Student: The target is ribonuclease VapC from Planctomycetota, possibly just one domain of it.

Target sequence: MAESNLILIDTCIWLPFFNRPHSDEKRHLDRLLDENRAAITGEVLYEILVGFRRNEQADWVASALFGVALIEPTWDEWRAGARLVRELRARGHSIPLTDVLLSAVALERGCAVYTIDPHFDLIPRLLKFHPE

Starting minibinder: MSELKEKLKEKKKIIKEYKEEHGPDSAAYDALIKMIEAMIDNEDIDEEDLEAALAFLDKIDEGGIEDIKEVAKELFRLMRKNGLFIYNFMRLQ

In silico complex, binder last:
């Protein structure tokens, strides 16, 4: 698949990226960005922008991220996400809908996810980016 | 340094003209304008990186959206190299 080289970056990675310039997450994400391997979904972009208190700050961040690959879920990927939510609930797992959607897109495209959120460990067959 | 920043101001004006000419696709031009402004306002940027930024901006003469995205990506790389990002403002819900 043409996008299998991309790593989908979960929102929780962007926090240290913007706030802690010496963090491991900043260093690893910088490398992915330099290699043209980082991507976000629209919902991750939305969560990032909501995290800033002023329109000027959010606009600056949106401008900075303009060149980052933005992946919109296809019709079938939205449906796959909904099916994945039901599968997880049937196993007794209540995972945030946005995490499940990100995972469904990753699964459909053969992309790994970069995250430090343990919720993603519950998602079957999900490839995760392991820095280092 | 002052001469390179004056050249960046000239590029900003050209990009603003492209934005007015291309109206509906203004978000790409807005991104470039914001990045250029950040580079102009920062005292710590290496002259070599300002020269590289100008070279990338010269590629936009064609005005294509894909060229603009590629230039925006390269400018973001230069900004990250020079520490130009928002500090301590991000809050997750």
């Amino acid at each position: 698949m043409a996008e299998s080289n991309l790593i989908l970056i979960d929102t929780c990675i962007w926090l240290p990226f913007f706030n802690r310039p010496h963090s491991d997450e900043k260093r690893h994400l910088d490398r992915l960005l330099d290699e043209n391997r980082a991507a976000i979904t629209g919902e991750v972009l939305y969560e990032i922008l909501v995290g800033f208190r002023r329109n000027e700050q959010a606009d600056w961040v949106a401008s900075a991220l303009f060149g980052v690959a933005l992946i919109e879920p296809t019709w079938d990927e939205w449906r796959a996400g909904a099916r994945l939510v039901r599968e997880l609930r049937a196993r007794g797992h209540s995972i945030p809908l946005t995490d499940v959607l990100l995972s469904a897109v990753a699964l459909e495209r053969g992309c790994a996810v970069y995250t430090i959120d343990p919720h993603f460990d519950l998602i079957p067959r999900l490839l995760k980016f392991h820095p280092e | 340094m002052s001469e390179l920043k004056e050249k960046l101001k000239e590029k900003k004006k050209i990009i603003k003209e492209y934005k007015e000419e291309h109206g509906p696709d203004s978000a790409a031009y807005d991104a470039l304008i914001k990045m250029i402004e950040a580079m102009i306002d920062n005292e710590d940027i290496d002259e070599e990186d300002l020269e590289a930024a100008l070279a990338f901006l010269d590629k936009i003469d064609e005005g294509g959206i894909e060229d603009i995205k590629e230039v925006a990506k390269e400018l973001f790389r230069l900004m990250r190299k020079n520490g130009l990002f928002i500090y301590n403002f991000m809050r997750l819900q």

Tutor: All structures and binding changes here are computed predictions, and none is confirmed by measurement.

Student: In what direction, if any, would Ile68Val+Ala72Glu in the binder move binding?

Tutor: Downward, the prediction says. Both sit on helix 4. Ile68 grazes the target's Phe66, while the shorter valine makes no lasting contact. Ala72 brushes the target's Phe66 and Gly67, and glutamate hydrogen-bonds to the Gly67 backbone. However, binder Phe76 loses target Phe17, so the new bond may not repay the lost packing.

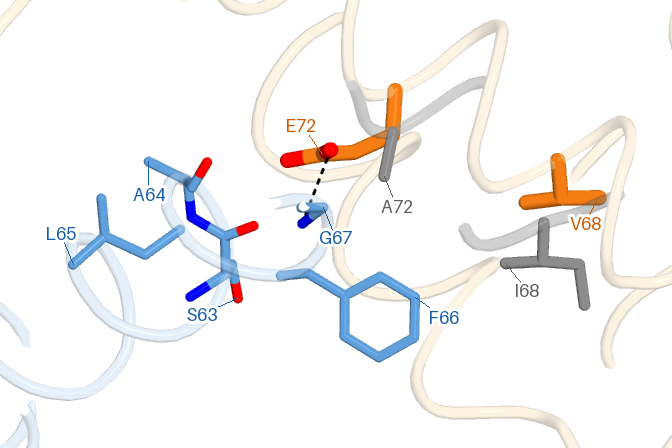
Ala72Glu+Ile68Val near target Phe66 and Gly67, with old side chains gray, new ones orange and target residues blue. These views use one predicted model apiece and draw its polar contacts as dashes; the description keeps to bonds found in a majority of the models.

Student: Characterise the effect of Tyr87Ile+Leu92Tyr.

Tutor: Neutral: predicted binding is about the same. On helix 5, isoleucine skims the target's Phe18 and Asn19 just as Tyr87 does. Tyr92 reaches target Val50 and Gly51, where leucine has no stable partner, and binder Met35 picks up target Trp60. The added contacts bring no clear benefit, so the starting design remains the incumbent.

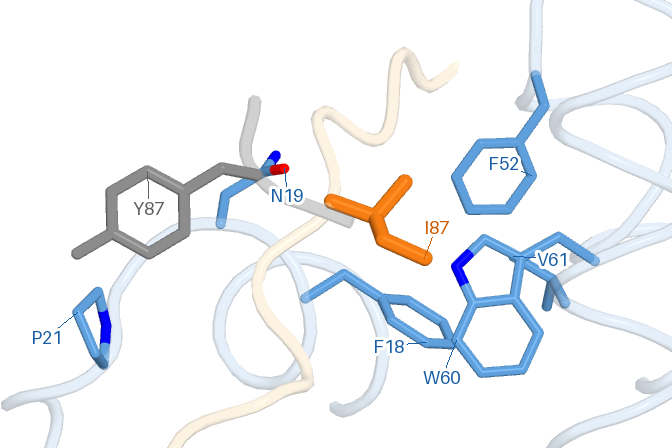
Tyr87Ile beside target Phe18 and Asn19.

Student: Is Phe76Gln+Arg80Tyr+Tyr87Met likely to be harmful?

Tutor: Yes, predicted binding falls sharply, and the variant has no reliable placement on the target. In the incumbent, Phe76 on helix 4 rests against the target's Phe17, Ala64 and Leu65. Arg80, a turn along, lies against target Phe17 and Leu33 and forms salt bridges with target Asp30 and Asp34. Losing both a hydrophobic anchor and a positive charge plausibly matters more than changing the lightly engaged Tyr87.

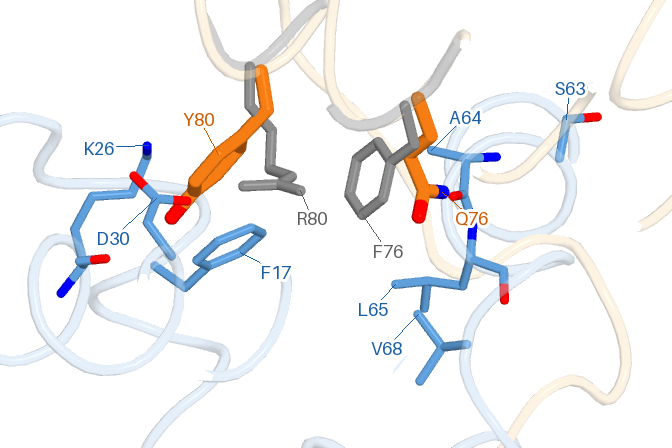
Arg80Tyr+Phe76Gln laid onto the earlier pose, near target Phe17, Asp30, Ala64 and Leu65.

Student: If the incumbent acquires Arg80Glu+Asn88Asp, which way would binding move?

Tutor: Far downward, most likely, with no dependable pose. Glu80 would face the target's Asp30 and Asp34, turning attraction into repulsion. Asn88 on helix 5 hydrogen-bonds to target Asn19 through its backbone, which aspartate could in principle preserve. I suspect the charge reversal, though the swaps aren't separated.

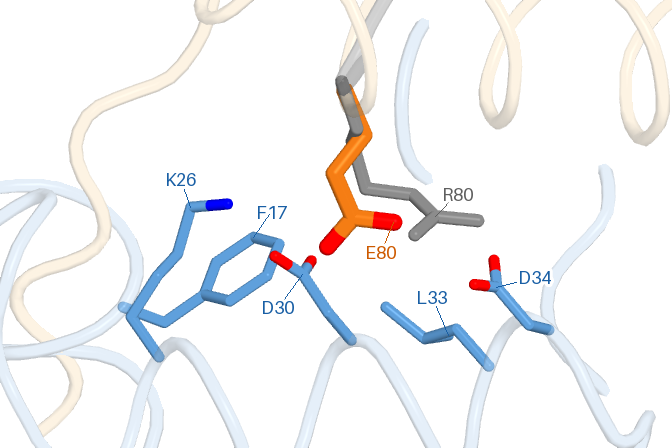
Arg80Glu laid onto the earlier pose, facing target Asp30 and Asp34.

Student: Where would Ala27Leu+Phe76Tyr take binding?

Tutor: Downward, in the model. On helix 2, Ala27 grazes target Phe66, whereas leucine leans on target Asp59. Tyr76 keeps the target's Ala64 but loses Phe17 and Leu65, perhaps because its hydroxyl suits that greasy patch poorly. Binder Met35 gains target Trp60, but binder Ala31 and Lys34 let go of target Phe66 and Ser63, respectively.

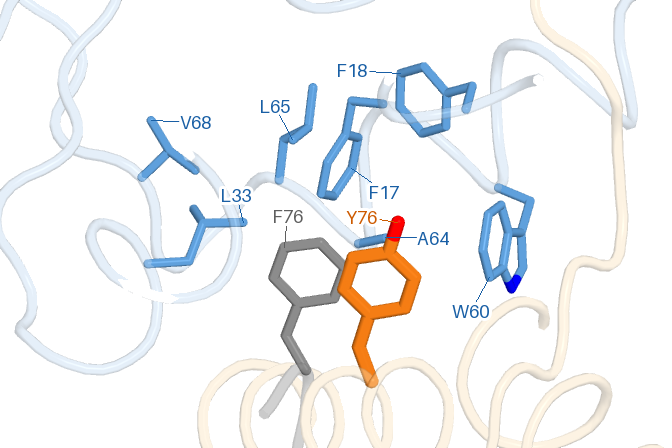
Phe76Tyr among target Phe17, Ala64 and Leu65.

Student: How would you characterise Phe76His+Ile86Arg?

Tutor: Unfavourable: predicted binding suffers. Histidine, like tyrosine, retains only target Ala64, suggesting that a ring at 76 needs to be nonpolar. On helix 5, Ile86 nestles against the target's Phe52, Trp60 and Val61, and arginine abandons them for Pro21. Binder Phe85 gains target Ala64, but both swaps give up hydrophobic packing, and either could be responsible.

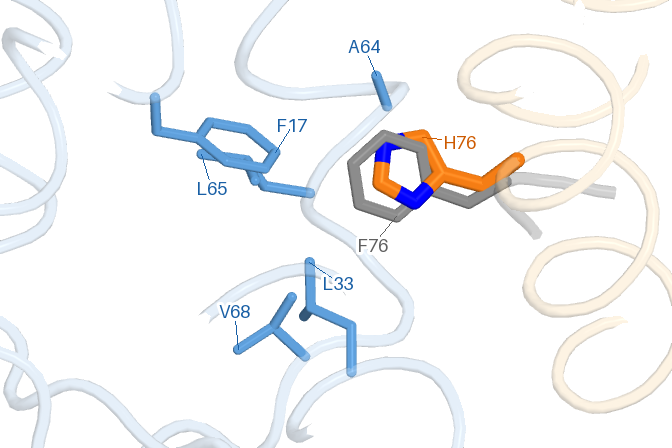
Phe76His near target Phe17, Ala64 and Leu65.

Student: Is Phe89Leu+Met90Lys likely to hurt?

Tutor: No, likely neutral. Phe89 on helix 5 touches target Phe52 and makes a backbone hydrogen bond to target Asn19. Leucine keeps both and adds the target's Trp14, Leu15, Phe18 and Gly51. Lys90 forms a backbone-to-backbone bond with target Gly51, which methionine only brushes, and binder Leu92 gains target Glu47. The contacts don't explain why this yields no gain.

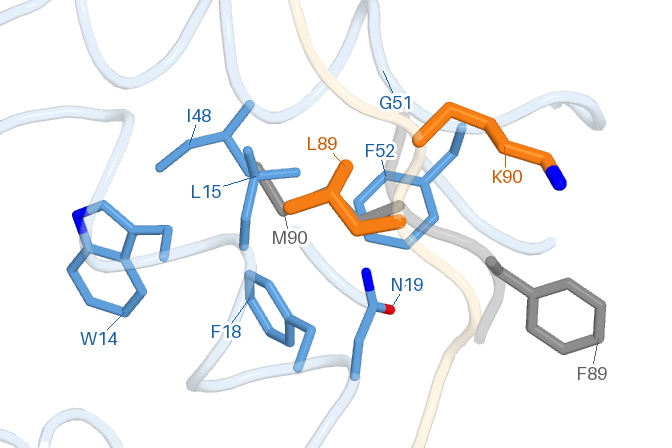
Phe89Leu+Met90Lys near target Trp14, Phe18, Gly51 and Phe52.

Student: Suppose the incumbent takes on Lys69Glu+Arg80Met+Phe89Gln. Which way does binding go?

Tutor: Steeply downward, most likely, and the variant cannot be placed with confidence. Lys69 on helix 4 lies against target Phe66, and glutamate offers less hydrocarbon for that. Methionine at 80 could pack but cannot form salt bridges, while glutamine at 89 puts a polar group where a ring meets target Phe52. Any of these could contribute.

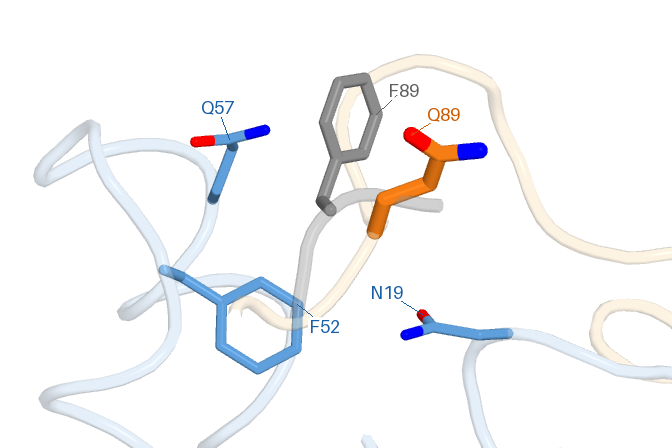
Phe89Gln near target Asn19, Phe52 and Gln57.

Student: In what direction would Ala27Met+Met35Ser shift binding?

Tutor: Downward, by prediction. Met27 settles against the target's Ala62 and Phe66, improving on alanine's glancing contact. Further along helix 2, though, Met35 covers target Ala64, and the small, polar serine has no lasting partner. Binder Ala31 also loses target Phe66, and binder Phe76 loses target Phe17, so the surrounding packing seems to loosen.

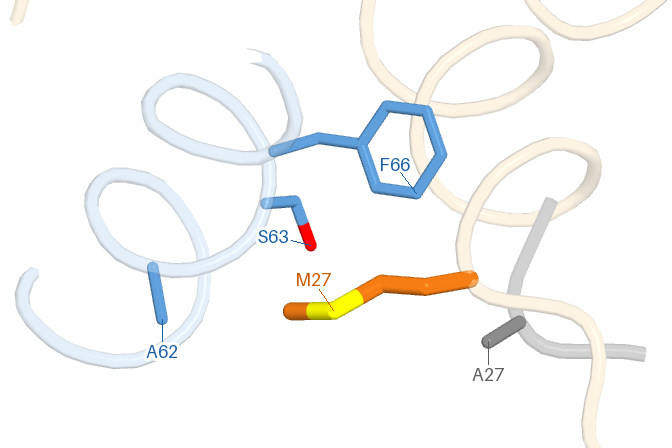
Ala27Met near target Ala62 and Phe66, with the old binder laid onto the new pose.

Student: Characterise Lys34Gly+Tyr87Ser+Met90Pro.

Tutor: Neutral: modelled binding is essentially unaltered. Lys34 on helix 2 rests on target Ser63, while glycine only skims target Trp60. Ser87 keeps a faint touch on target Phe18, and Pro90 trades methionine's brush with target Gly51 for packing against Phe52 and Gln57. Either these positions are permissive, or the gains and losses cancel.

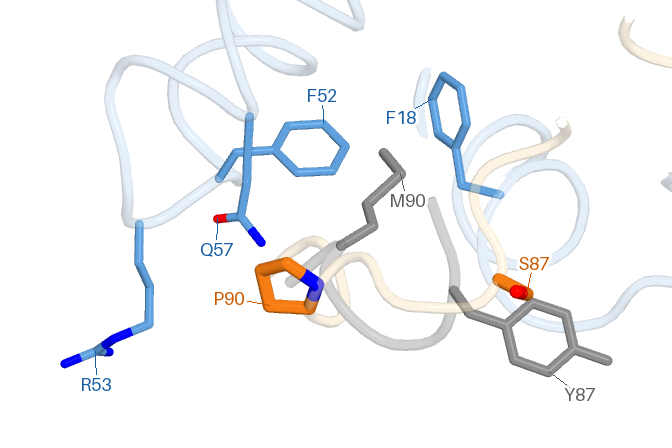
Met90Pro+Tyr87Ser near target Phe18, Phe52 and Gln57, with the old binder laid onto the new pose.

Student: Is Lys69Tyr+Arg77Asn likely to do harm?

Tutor: Yes, a large loss is predicted, and no credible pose emerges. Arg77 on helix 4 packs against the target's Asp34, forms a salt bridge with it and hydrogen-bonds to its backbone. Asparagine lacks both the reach and the charge. Tyrosine might seem a good partner for target Phe66 in place of Lys69, but this pairing can't tell us.

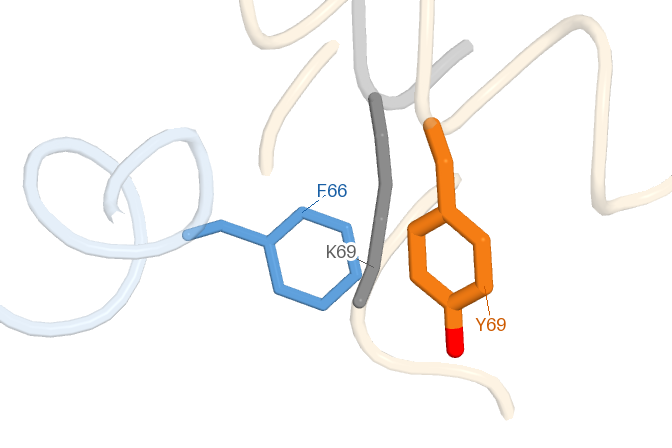
Lys69Tyr beside target Phe66.

Student: If the incumbent acquires Ile65Asn+Lys73Thr+Asn88Tyr, where does binding go?

Tutor: Probably nowhere, although the pose shifts. On helix 4, Asn65 loses isoleucine's slight contact with target Phe66. Thr73 hydrogen-bonds to the target's Gly67 backbone, where lysine merely grazes Gly67 and Asn36. Tyr88 lies against target Trp60 instead of bonding to Asn19, and binder Phe89 loses its Asn19 bond too. Binder Phe85 gains target Ala64 and binder Ile86 gains target Lys26, so this looks like an even exchange.

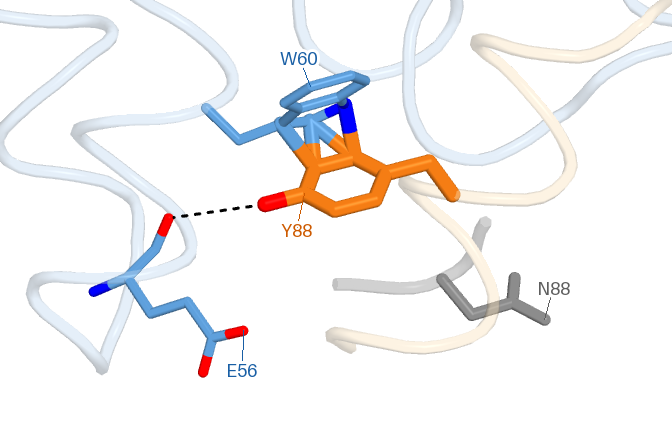
Asn88Tyr near target Glu56 and Trp60, with the old binder laid onto the new pose.

Student: Which way would Ala31Asp+Leu92Pro move binding?

Tutor: Far downward, the prediction says, with no trustworthy pose. Ala31 on helix 2 fits against the target's Ser63 and Phe66, and aspartate would push a larger, charged group into that space. Leu92 has no regular partner, so I suspect position 31, although proline could disturb the end of helix 5.

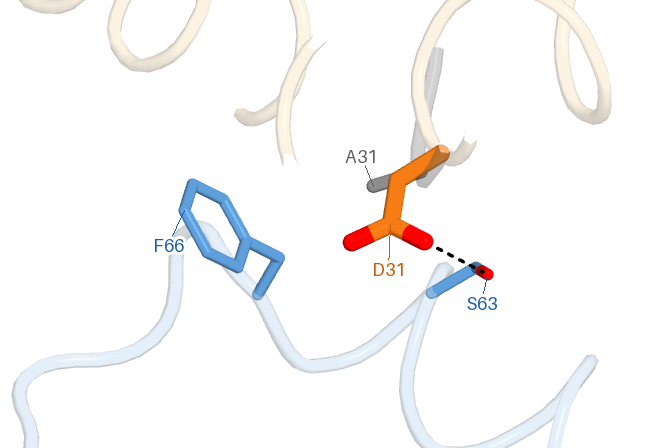
Ala31Asp against target Ser63 and Phe66.

Student: Characterise the effect of Lys34Asp+Tyr87Trp.

Tutor: Favourable: predicted binding improves, and this variant becomes the incumbent. Binder Asp34 keeps lysine's packing on target Ser63 and adds a hydrogen bond, a carboxylate being a good acceptor for a serine hydroxyl. Trp87 still only skims the target's Phe18 and Asn19, now brushing Phe52 and Gln57 too. The hydrogen bond is an appealing explanation, but neither swap is isolated.

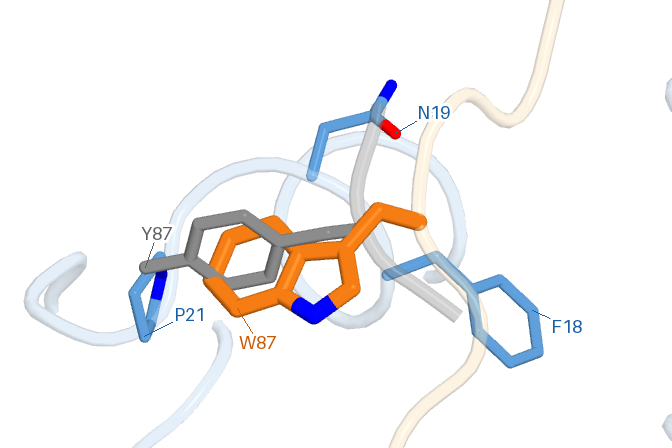
Tyr87Trp near target Phe18, Asn19 and Pro21.

Student: Is Ala28Gly+Ile86Tyr+Phe89Leu likely to be harmful?

Tutor: No, likely beneficial, and all three swaps are carried forward. On helix 2, glycine weakens Ala28's packing on target Phe66 to a graze. Ile86 by now only brushes target Phe18, and tyrosine finds no stable partner. Phe89 sits among the target's Trp14, Leu15, Phe18, Ile48, Gly51 and Phe52, with a backbone bond to Asn19, yet leucine holds none of these steadily. The contacts don't account for this improvement.

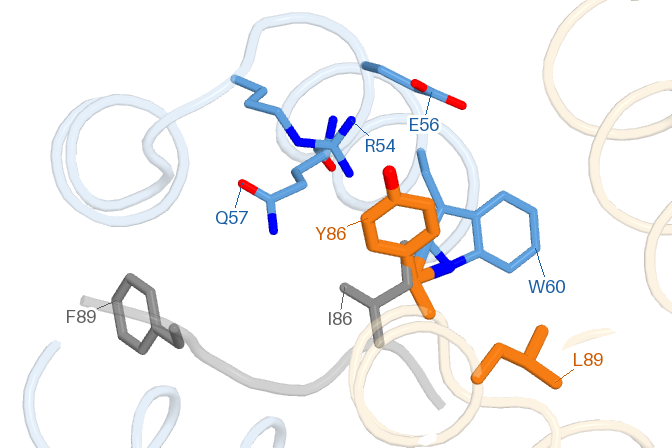
Phe89Leu+Ile86Tyr near target Gln57 and Trp60, with the old binder laid onto the new pose.

Student: Suppose this incumbent acquires Arg77Pro+Arg91Leu. Which way would binding move?

Tutor: Sharply downward, most likely, and its placement becomes uncertain. Arg77 packs against the target's Asp34, and proline would remove that long, positive side chain and could kink helix 4. Arg91 on helix 5 has no persistent contact to lose. That points toward position 77, without proving it.

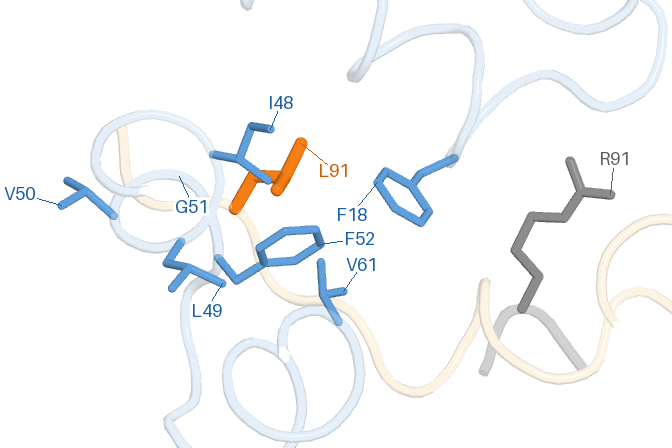
Arg91Leu laid onto the earlier pose, near target Val50, Gly51 and Phe52.

Student: In what direction, if any, would Ile68Leu+Phe85Ile move binding?

Tutor: Strongly upward, by prediction, making this the new incumbent. Leu68 grazes target Phe66 just as isoleucine does. On helix 5, Phe85 is only skimming target Trp60, whereas isoleucine packs against both Phe18 and Trp60. The pose shifts: binder Asp34 gains a backbone hydrogen bond with target Trp60, binder Asn88 leans on that tryptophan, and binder Tyr86 meets target Asn19. A compact, branched side chain may seat better between the aromatics, though Leu68 could contribute.

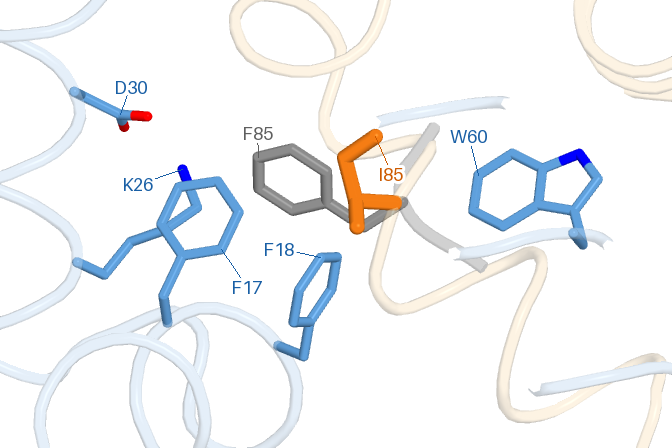
Phe85Ile near target Phe18 and Trp60.

Student: How would you characterise Lys7Ile+Asn88Met?

Tutor: Neutral: predicted binding barely changes, so the incumbent stays. Position 7 on helix 1 makes no regular contact either way, and Met88 rests on target Trp60 as asparagine does. Binder Lys73 gains target Gly67 and binder Leu92 gains target Glu56. Against that, binder Asp34 loses its backbone bond with target Trp60, and binder Leu89 loses target Trp60 and Val61, which may even things out.

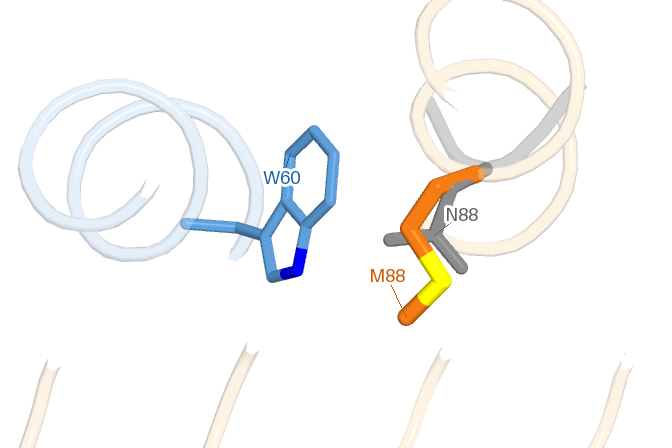
Asn88Met beside target Trp60.

Student: Which design is best overall?

Tutor: The one carrying Ala28Gly+Lys34Asp+Ile68Leu+Phe85Ile+Ile86Tyr+Tyr87Trp+Phe89Leu. It is predicted to bind far better than the start, with a confidently modelled interface.

Final sequence: MSELKEKLKEKKKIIKEYKEEHGPDSAGYDALIDMIEAMIDNEDIDEEDLEAALAFLDKIDEGGIEDLKEVAKELFRLMRKNGLIYWNLMRLQ

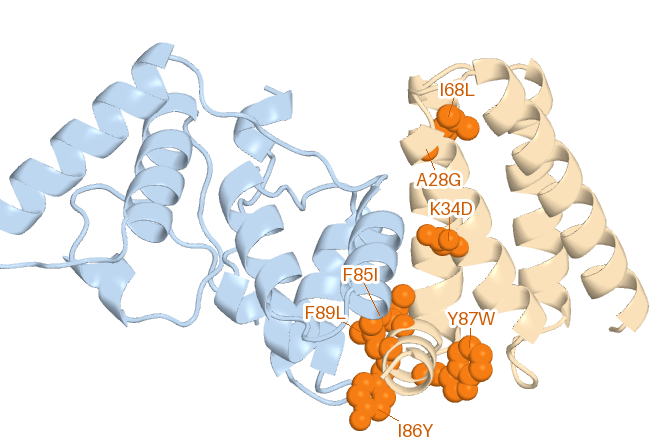
The final complex, with the target pale blue, the binder pale orange and side chains that differ from the start as orange spheres.

Student: So what does this target want from a binder?

Tutor: The predictions favour hydrophobic packing with positive charge alongside it, bearing in mind that every swap comes with others. On helix 4, keep a nonpolar ring at 76: phenylalanine ends up against the target's Phe17, Leu33, Ala64, Leu65 and Val68. Keep Arg80 for salt bridges to target Asp30 and Asp34, and Arg77 beside the latter.

Around target Trp60, the predictions favour aliphatic side chains: binder Met79, Ile85 and Leu89, with that leucine finally reaching target Phe18, Phe52, Gln57 and Val61 as well. On helix 2, they favour small Ala31 against target Ser63 and Phe66, and an aspartate at 34 to hydrogen-bond with Ser63. Binder Ile65, Lys69 and Ala72 also cover target Phe66, while positions 87, 88 and 90 accept varied side chains.

Avoid polar replacements at 76, losing either helix 4 arginine, and charge at 31, and be wary of replacing Lys69 or shrinking Met35. Extra contacts alone are no guarantee of better predicted binding, especially when they come at the cost of packing around Phe76.